Biochemist: The target is a Fur family transcriptional regulator from Caulobacteraceae, possibly one domain of it. Fur proteins are typically metal-responsive, DNA-binding regulators.
Target: MHAADCQHEDGAHPGLKGHDLRHALGAAEHHCVGIQQRLTPPRRRVLELLLQGDGPLKAYDLIAAYGEGGEPAKPPTVYRALEFLERLGFAHRIESLNAYVPCRLAGPALGGPTLRGPTLRKWAHAAAFLICDCCGAAEEFEPDFAPGRAAAAARGYAVSSVTLEARGLCPACQAG
The binder is an antibody Fv with a heavy chain (HC) and a light chain (LC), each numbered sequentially.
Starting antibody: VH: EVQLVESGGGLVKPGGSLKLSCTASGFTGNSSRESWVRQTPEKRLEWVAFILQSEIIIYYPDTVKGRFTISRDNAENTLYLQMSSLKSEDTAIYYCARGPHLIAYYWGLGTTLTVSS VL: DIQMTQSPSSLSASLGGRVTITCKASQDVGNDLAWYQHKPGKGPRLLIHYASRLRPGIPSRFSGSGSGRDYSFSISNLEPEDVATYYCLQDHGPASFGAGTKLELK

This is the structural model for those sequences.
């Protein structure tokens, strides 16, 4: 068995482009208006890059790609946009990778498989990821967070955020 | 079973040009990052170019910007480094490297470029 | 750009022994820190990523730790195949490597 080194890479989902990209951005903008927020040009551009990406992106990737003429952003512009996108649930930071993905569970408008809406849990931002240590694949999923919330509440904590990152081998890397 | 094989190294005079190739085989998935890394005669490692498979991001350090161009041929599963205006300090072993989105997990054996009069 | 200061530049140790190598970053790199092994005539080999995560197949006698700006890499129960040069790498910003540590056996 050759599990010692991963023999393939499967860490990407196809990015959005064309009509699908425009639709997702339009839906995000429409949602922002509905909650009295603005998808300002910097916020829109960073979300656009995340949606076009074929895997998690680092902040410096977004900085480098920001200008459509090739001019990089000033770093605070990107970090402020990421903060906004995370707060509204349009993007997630994968802690163990220090990288960002667009929310795939935000529903069809953002390219997700199920409609979830951008509303966050009323007491915590919660996101969960499966990460393959062999090929680096990262997949968002939604586990039952209720037991953890109950345990924290029983200890008197006011939880402000919850993160779950499960690491291991994806099915492709287990197969061979 | 996965392999990265560099080729195209050689001896070039200052001011010359050379194109390196890296052919990947045995990979079945997508990779978000491919790069060229060089080892100088002083045994220092330097990242000299990287590219996302979607090509929305291409990066060069200032030392090679404007002189080196990274590109891909997806049909041939081949990564290229076109180098021009070569200088003696470009003398190094050049590795291609490939990995999931963050860190290079796979490396070739390298191809040597020597730039001298 | 982020500079990595790696220490020591070389070291010598006995079979079965333990060694520790350090890297200090010029700024906080948020555990975006990897360790590579490099032998002449071969490509670098990724051992550890995200400061402490062993790549599948790497023996547990290799370990990494640290946070912020300060990172350590250790090898226990040294074996002859561990003779190599070791490099840290950060990719919090545009990638950069430490200067390397050459490990020899006594």
What does the site look like?

Structural biologist: It combines target loops around C6 to H13, G53 to K58 and D133 to C135 with a helix carrying Y60, D61 and A65, and a strand edge near N98. Acidic E9, D10, D54 and D61 lie close to basic K58. At the start, HC R33 pairs with target D61, HC R98 with target E9, and LC D32 and D91 with target K58. Every structure and every binding label here is computed; no measured affinity supports any of them.

Biochemist: The first candidate pairs HC T28S, in CDR-H1, with LC P56R, in CDR-L2. T28 grazes target H8 and E9, while P56 rests against target D133 and C134. What happens?

Structural biologist: Predicted affinity is essentially unchanged, so the baseline stays. S28 still only grazes the 8-10 loop. R56 leaves D133 and C134, lies against target L169 and hydrogen-bonds to the backbone of C173. Perhaps the contacts gained and lost offset each other.

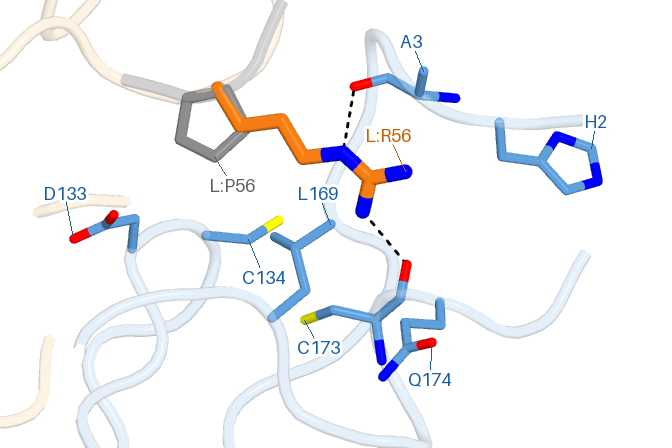
LC P56R near target D133, C134, L169 and C173, with the old side chain gray, the new one orange and target residues blue. Dashes in these pictures mark polar contacts in a single prediction; some don't hold up in repeat predictions, and the text doesn't count them.

Biochemist: Next, HC T28S is combined with HC S31P, also in CDR-H1. S31 brushes target E9. How does that fare?

Structural biologist: The calculation sees no real difference, and neither mutation is kept. S28 grazes target Q7 and H8, and P31 has no lasting contact. Both positions make only light contact before and after, which probably explains the small effect.

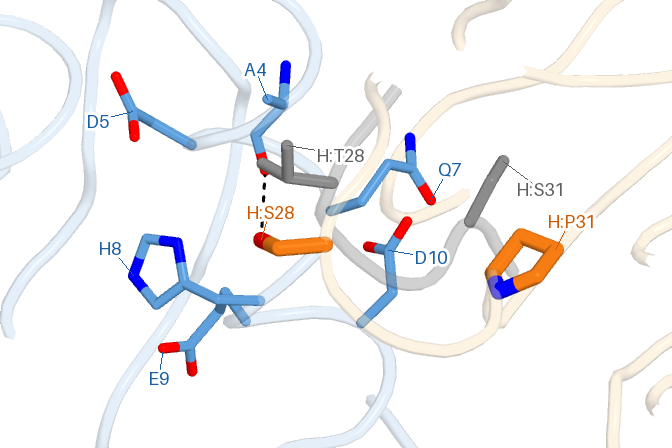
HC T28S and S31P beside target Q7, H8, E9 and D10.

Biochemist: Now HC T28M comes with HC S54H in CDR-H2. The backbone of S54 hydrogen-bonds to target D54.

Structural biologist: This candidate is predicted to bind more weakly, and the baseline stands. H54 hydrogen-bonds to target D54 through its side chain, but M28 merely grazes E9, and HC H101 loses its hydrogen bond to the backbone of target G136. Methionine's nonpolar side chain may suit this polar, acidic edge poorly, though the pair can't be separated.

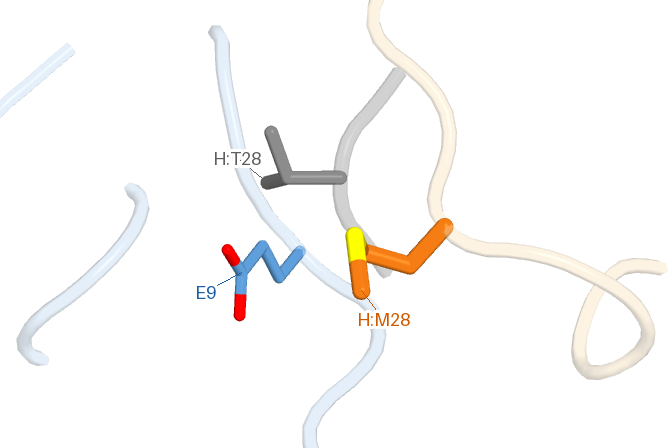
HC T28M near target E9, with the old binder laid onto the new pose.

Biochemist: What about HC P100V, in CDR-H3, with LC G93S, in CDR-L3? P100 sits against target C135 and G136, and G93 grazes target Y60.

Structural biologist: Predicted affinity holds level, so both mutations are dropped. V100 loses steady contact with the target and S93 still only grazes Y60, but LC D91 now contacts K58 and Y60 and hydrogen-bonds to Y60. Those gains may compensate for the loss at position 100.

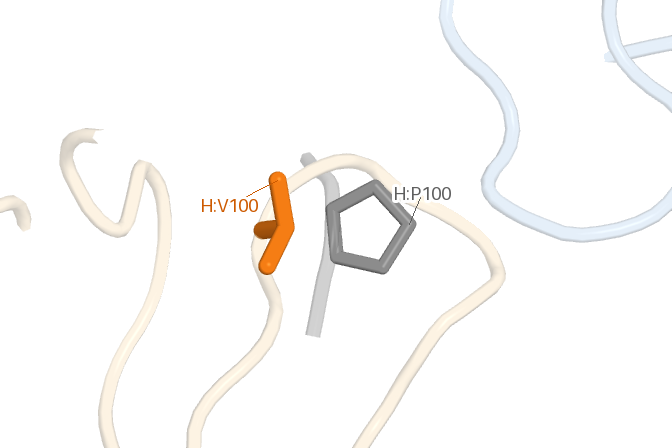
HC P100V with the old binder laid onto the new pose; no target residue is close enough to be drawn.

Biochemist: Then HC L52F, in CDR-H2, joins LC N31F, in CDR-L1. L52 grazes target L57, and N31 grazes target N98.

Structural biologist: The candidate is computed to be neither better nor worse, and the baseline remains. F52 sits more firmly against L57, as a larger nonpolar ring might, while F31 finds no steady partner. HC S32 also gains a hydrogen bond to target E9.

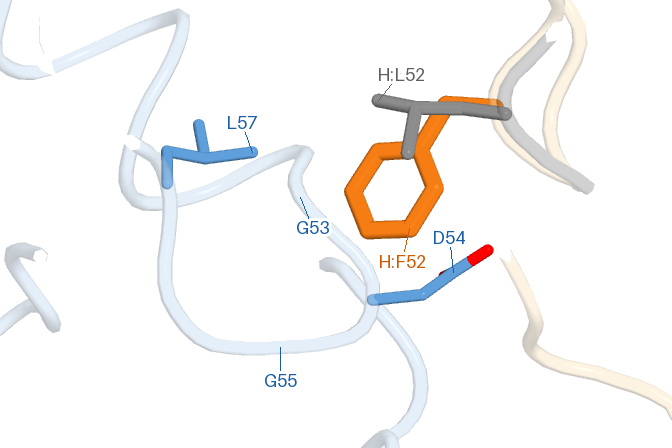
HC L52F near target G53, D54, G55 and L57.

Biochemist: Position 52 comes up again as HC L52R, with LC D32E in CDR-L1. D32 forms a salt bridge with target K58 and hydrogen-bonds to target N98.

Structural biologist: Again there is no clear change in predicted affinity, and neither mutation goes forward. R52 forms salt bridges with target D54 and D61, while E32 keeps the contacts of D32, as its matching charge would allow. The contacts don't explain why R52's added pairs bring no predicted gain.

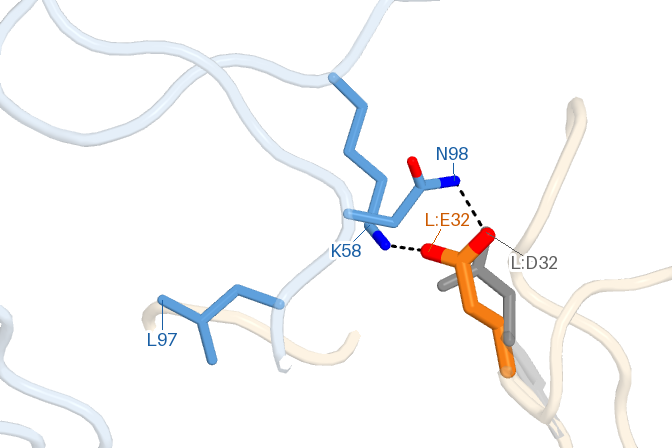
LC D32E near target K58, L97 and N98.

Biochemist: HC G29R in CDR-H1 is tried with LC D91Y in CDR-L3. G29 grazes target H8 and E9; D91 forms a salt bridge with target K58.

Structural biologist: The prediction stays flat, so the baseline does too. R29 settles against E9, its opposite in charge, but Y91 can't replace the salt bridge to K58 and only grazes it. One change may offset the other.

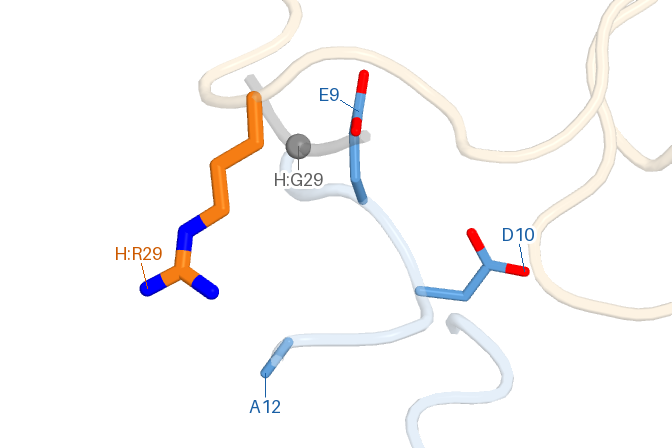
HC G29R near target E9, D10 and A12.

Biochemist: HC S32R, in CDR-H1, comes with LC P94L, in CDR-L3. S32 has no steady target contact, and P94 grazes target Y60.

Structural biologist: This candidate is favored by the calculation, and both mutations enter the baseline. L94 now rests against Y60, while R32 grazes target D54. HC R33 switches its salt bridge from D61 to D54 and bonds to the backbone of G55. More positive charge near D54 and a larger nonpolar side chain by Y60 plausibly help, but their shares are unknown.

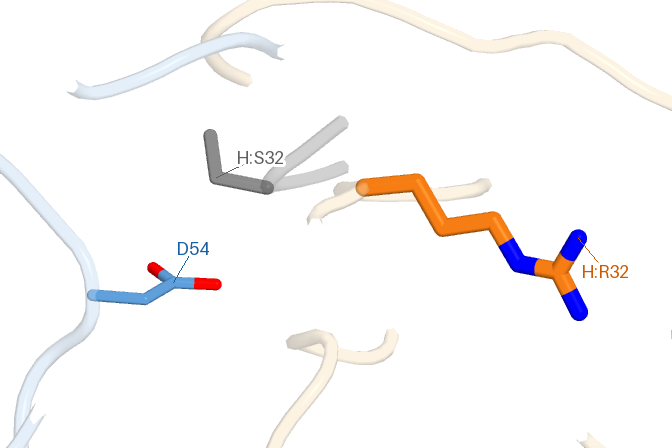
HC S32R near target D54.

Biochemist: On that new baseline, HC F27S in CDR-H1 is paired with LC V29N in CDR-L1. F27 has no steady target contact, and V29 grazes target N98.

Structural biologist: Predicted affinity is lower, and both are rejected. The pose shifts: R32 gains a salt bridge with D54, but R33 loses its own, and HC L52 leaves L57. Neither new residue touches the target steadily. Replacing bulky nonpolar side chains with smaller or polar ones may disturb the loops indirectly.

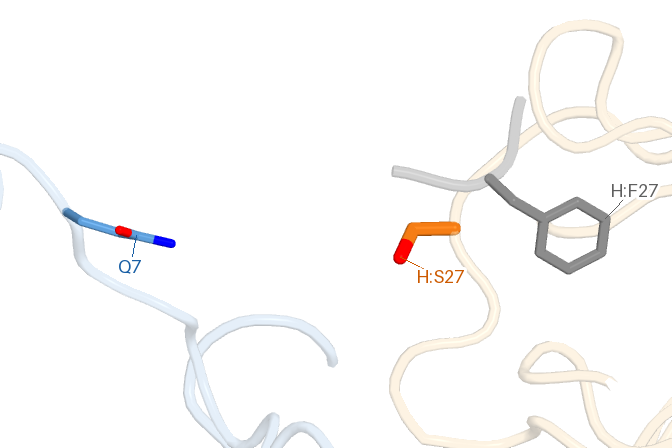
HC F27S near target Q7.

Biochemist: HC Y59S, in CDR-H2, goes with LC R53N, in CDR-L2. Y59 contacts target D61 and A64 and hydrogen-bonds to D61. R53 lies against target R167 despite their like charges.

Structural biologist: The pair is disfavored by the calculation, so the baseline keeps Y59 and R53. S59 only grazes Y60, and N53 only grazes R167. HC R33 returns to D61, giving up D54. Serine lacks tyrosine's large aromatic ring, a likely part of the loss, though N53 could contribute.

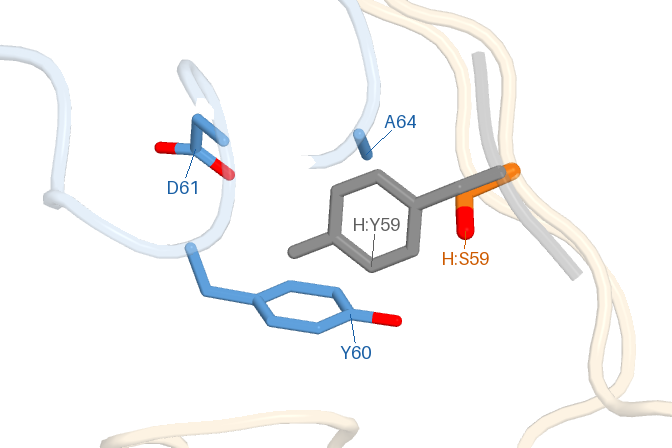
HC Y59S near target Y60, D61 and A64.

Biochemist: HC I56V, in CDR-H2, is joined by LC G30N, in CDR-L1. I56 rests against target Q52, and the backbone of G30 hydrogen-bonds to target N98.

Structural biologist: It is predicted to bind more tightly, and both mutations are carried forward. V56 keeps the contact with Q52. N30 keeps the backbone bond and adds one from its side chain to N98, while HC R98 rests more closely on target E9. The polar side chain at 30 may help, but the pair isn't separated.

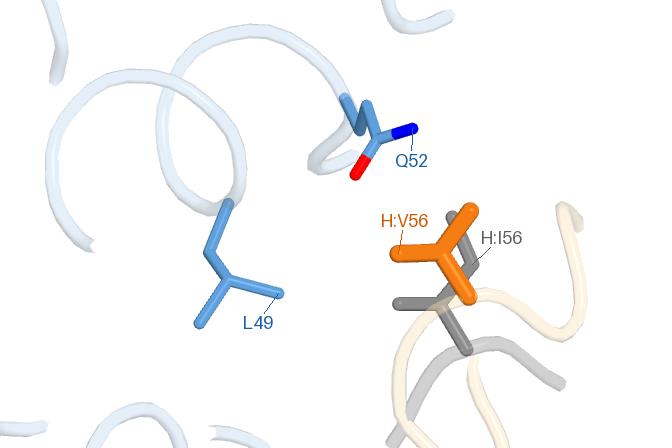
HC I56V near target L49 and Q52.

Biochemist: HC Y106I, in CDR-H3, is tested with LC D91L. Y106 sits against target C6 and hydrogen-bonds to the backbones of C6 and Q7; D91 contacts target K58.

Structural biologist: Computed binding is weaker, and the baseline is unchanged. I106 only grazes E9, and L91 only grazes K58. Isoleucine cannot make tyrosine's side-chain hydrogen bonds, which probably matters, but the loss of negative charge at LC 91 may also count.

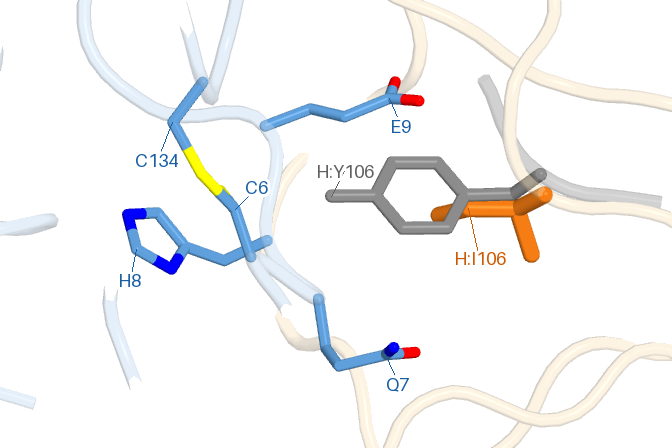
HC Y106I near target C6, Q7, H8, E9 and C134.

Biochemist: HC L52N and HC H101D change CDR-H2 and CDR-H3 together. L52 contacts target D54 and L57; H101 contacts target K58 and D61 and hydrogen-bonds to D61.

Structural biologist: The calculation favors this candidate, and both mutations join the baseline. N52 keeps D54 but leaves L57, and D101 only grazes K58. Nearby, HC Q53 reaches D54, the S54 side chain bonds to the backbone of Q52, and P100 regains G136. However, LC N30 loses its side-chain bond to N98. The contacts don't clearly explain the gain.

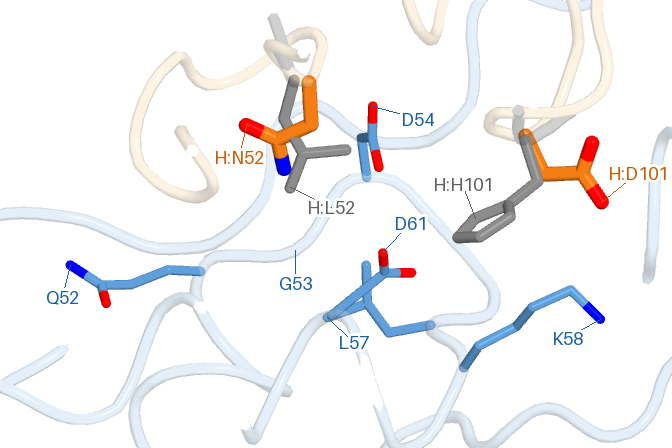
HC L52N and H101D near target Q52, D54, L57, K58 and D61.

Biochemist: HC R32D is tried with LC D32S. R32 now lies against target D10 and hydrogen-bonds to the backbones of D54 and G136. LC D32 pairs with target K58 and contacts N98.

Structural biologist: Predicted affinity is far lower, and the baseline stands. D32 on HC only grazes D54, and S32 on LC keeps the N98 bond but loses the salt bridge. One mutation puts negative charge beside acidic residues and the other removes it beside a lysine, so both may hurt; their shares are unresolved.

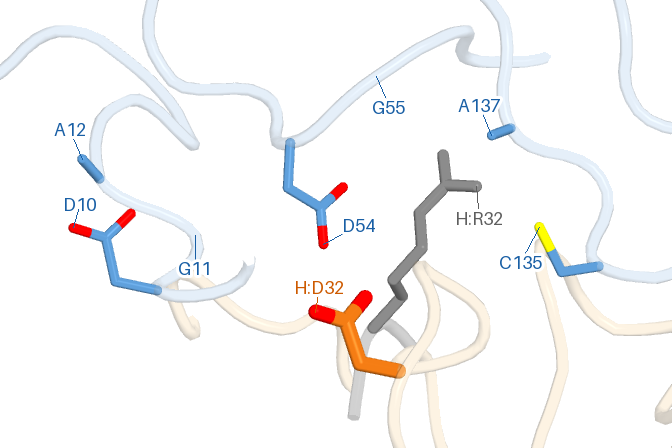
HC R32D near target D10, D54, G55, C135 and A137.

Biochemist: Which design stands as the overall best?

Structural biologist: The baseline from the L52N and H101D candidate. It carries HC S32R, L52N, I56V and H101D, plus LC G30N and P94L, and its predicted affinity is far higher than the starting antibody's.
Final antibody: VH: EVQLVESGGGLVKPGGSLKLSCTASGFTGNSRRESWVRQTPEKRLEWVAFINQSEVIIYYPDTVKGRFTISRDNAENTLYLQMSSLKSEDTAIYYCARGPDLIAYYWGLGTTLTVSS VL: DIQMTQSPSSLSASLGGRVTITCKASQDVNNDLAWYQHKPGKGPRLLIHYASRLRPGIPSRFSGSGSGRDYSFSISNLEPEDVATYYCLQDHGLASFGAGTKLELK

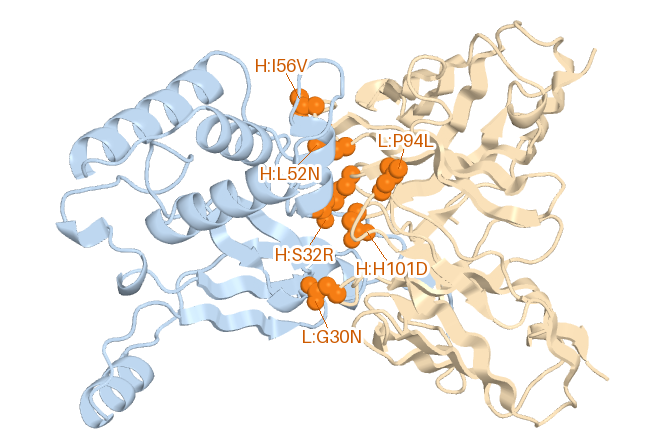
The whole final complex, with the target pale blue, the binder pale orange and side chains that differ from the start shown as orange spheres.

Biochemist: So what does this target want from a binder?

Structural biologist: The predictions favor positive charge from HC facing the acidic patch: R32 and R33 near D10 and D54, and R98 at E9. R33 and R98 are never mutated, so their importance is inferred from contacts alone. Acid at HC 32 is best avoided. Extra arginines at HC 29 or 52 bring no predicted gain in their pairings.

Opposite K58, LC 32 favors an acid: glutamate is tolerated, while serine appears in the heavily disfavored pair. LC D91 also pairs with K58, but its role is less certain, since tyrosine is tolerated in one pair and leucine falls in a weaker one.

Tyrosines at HC 59 and 106 look worth keeping, as does the nonpolar F27, though each was changed alongside another residue. A nonpolar side chain at HC 56 fits against Q52, and leucine at LC 94 suits Y60. Asparagine at HC 52 and LC 30 and aspartate at HC 101 come with predicted gains, but only in pairs. HC 28 tolerates serine, whereas methionine appears only in a disfavored pair. Single mutations would be needed to settle these shared effects, and experiments to show whether any design binds.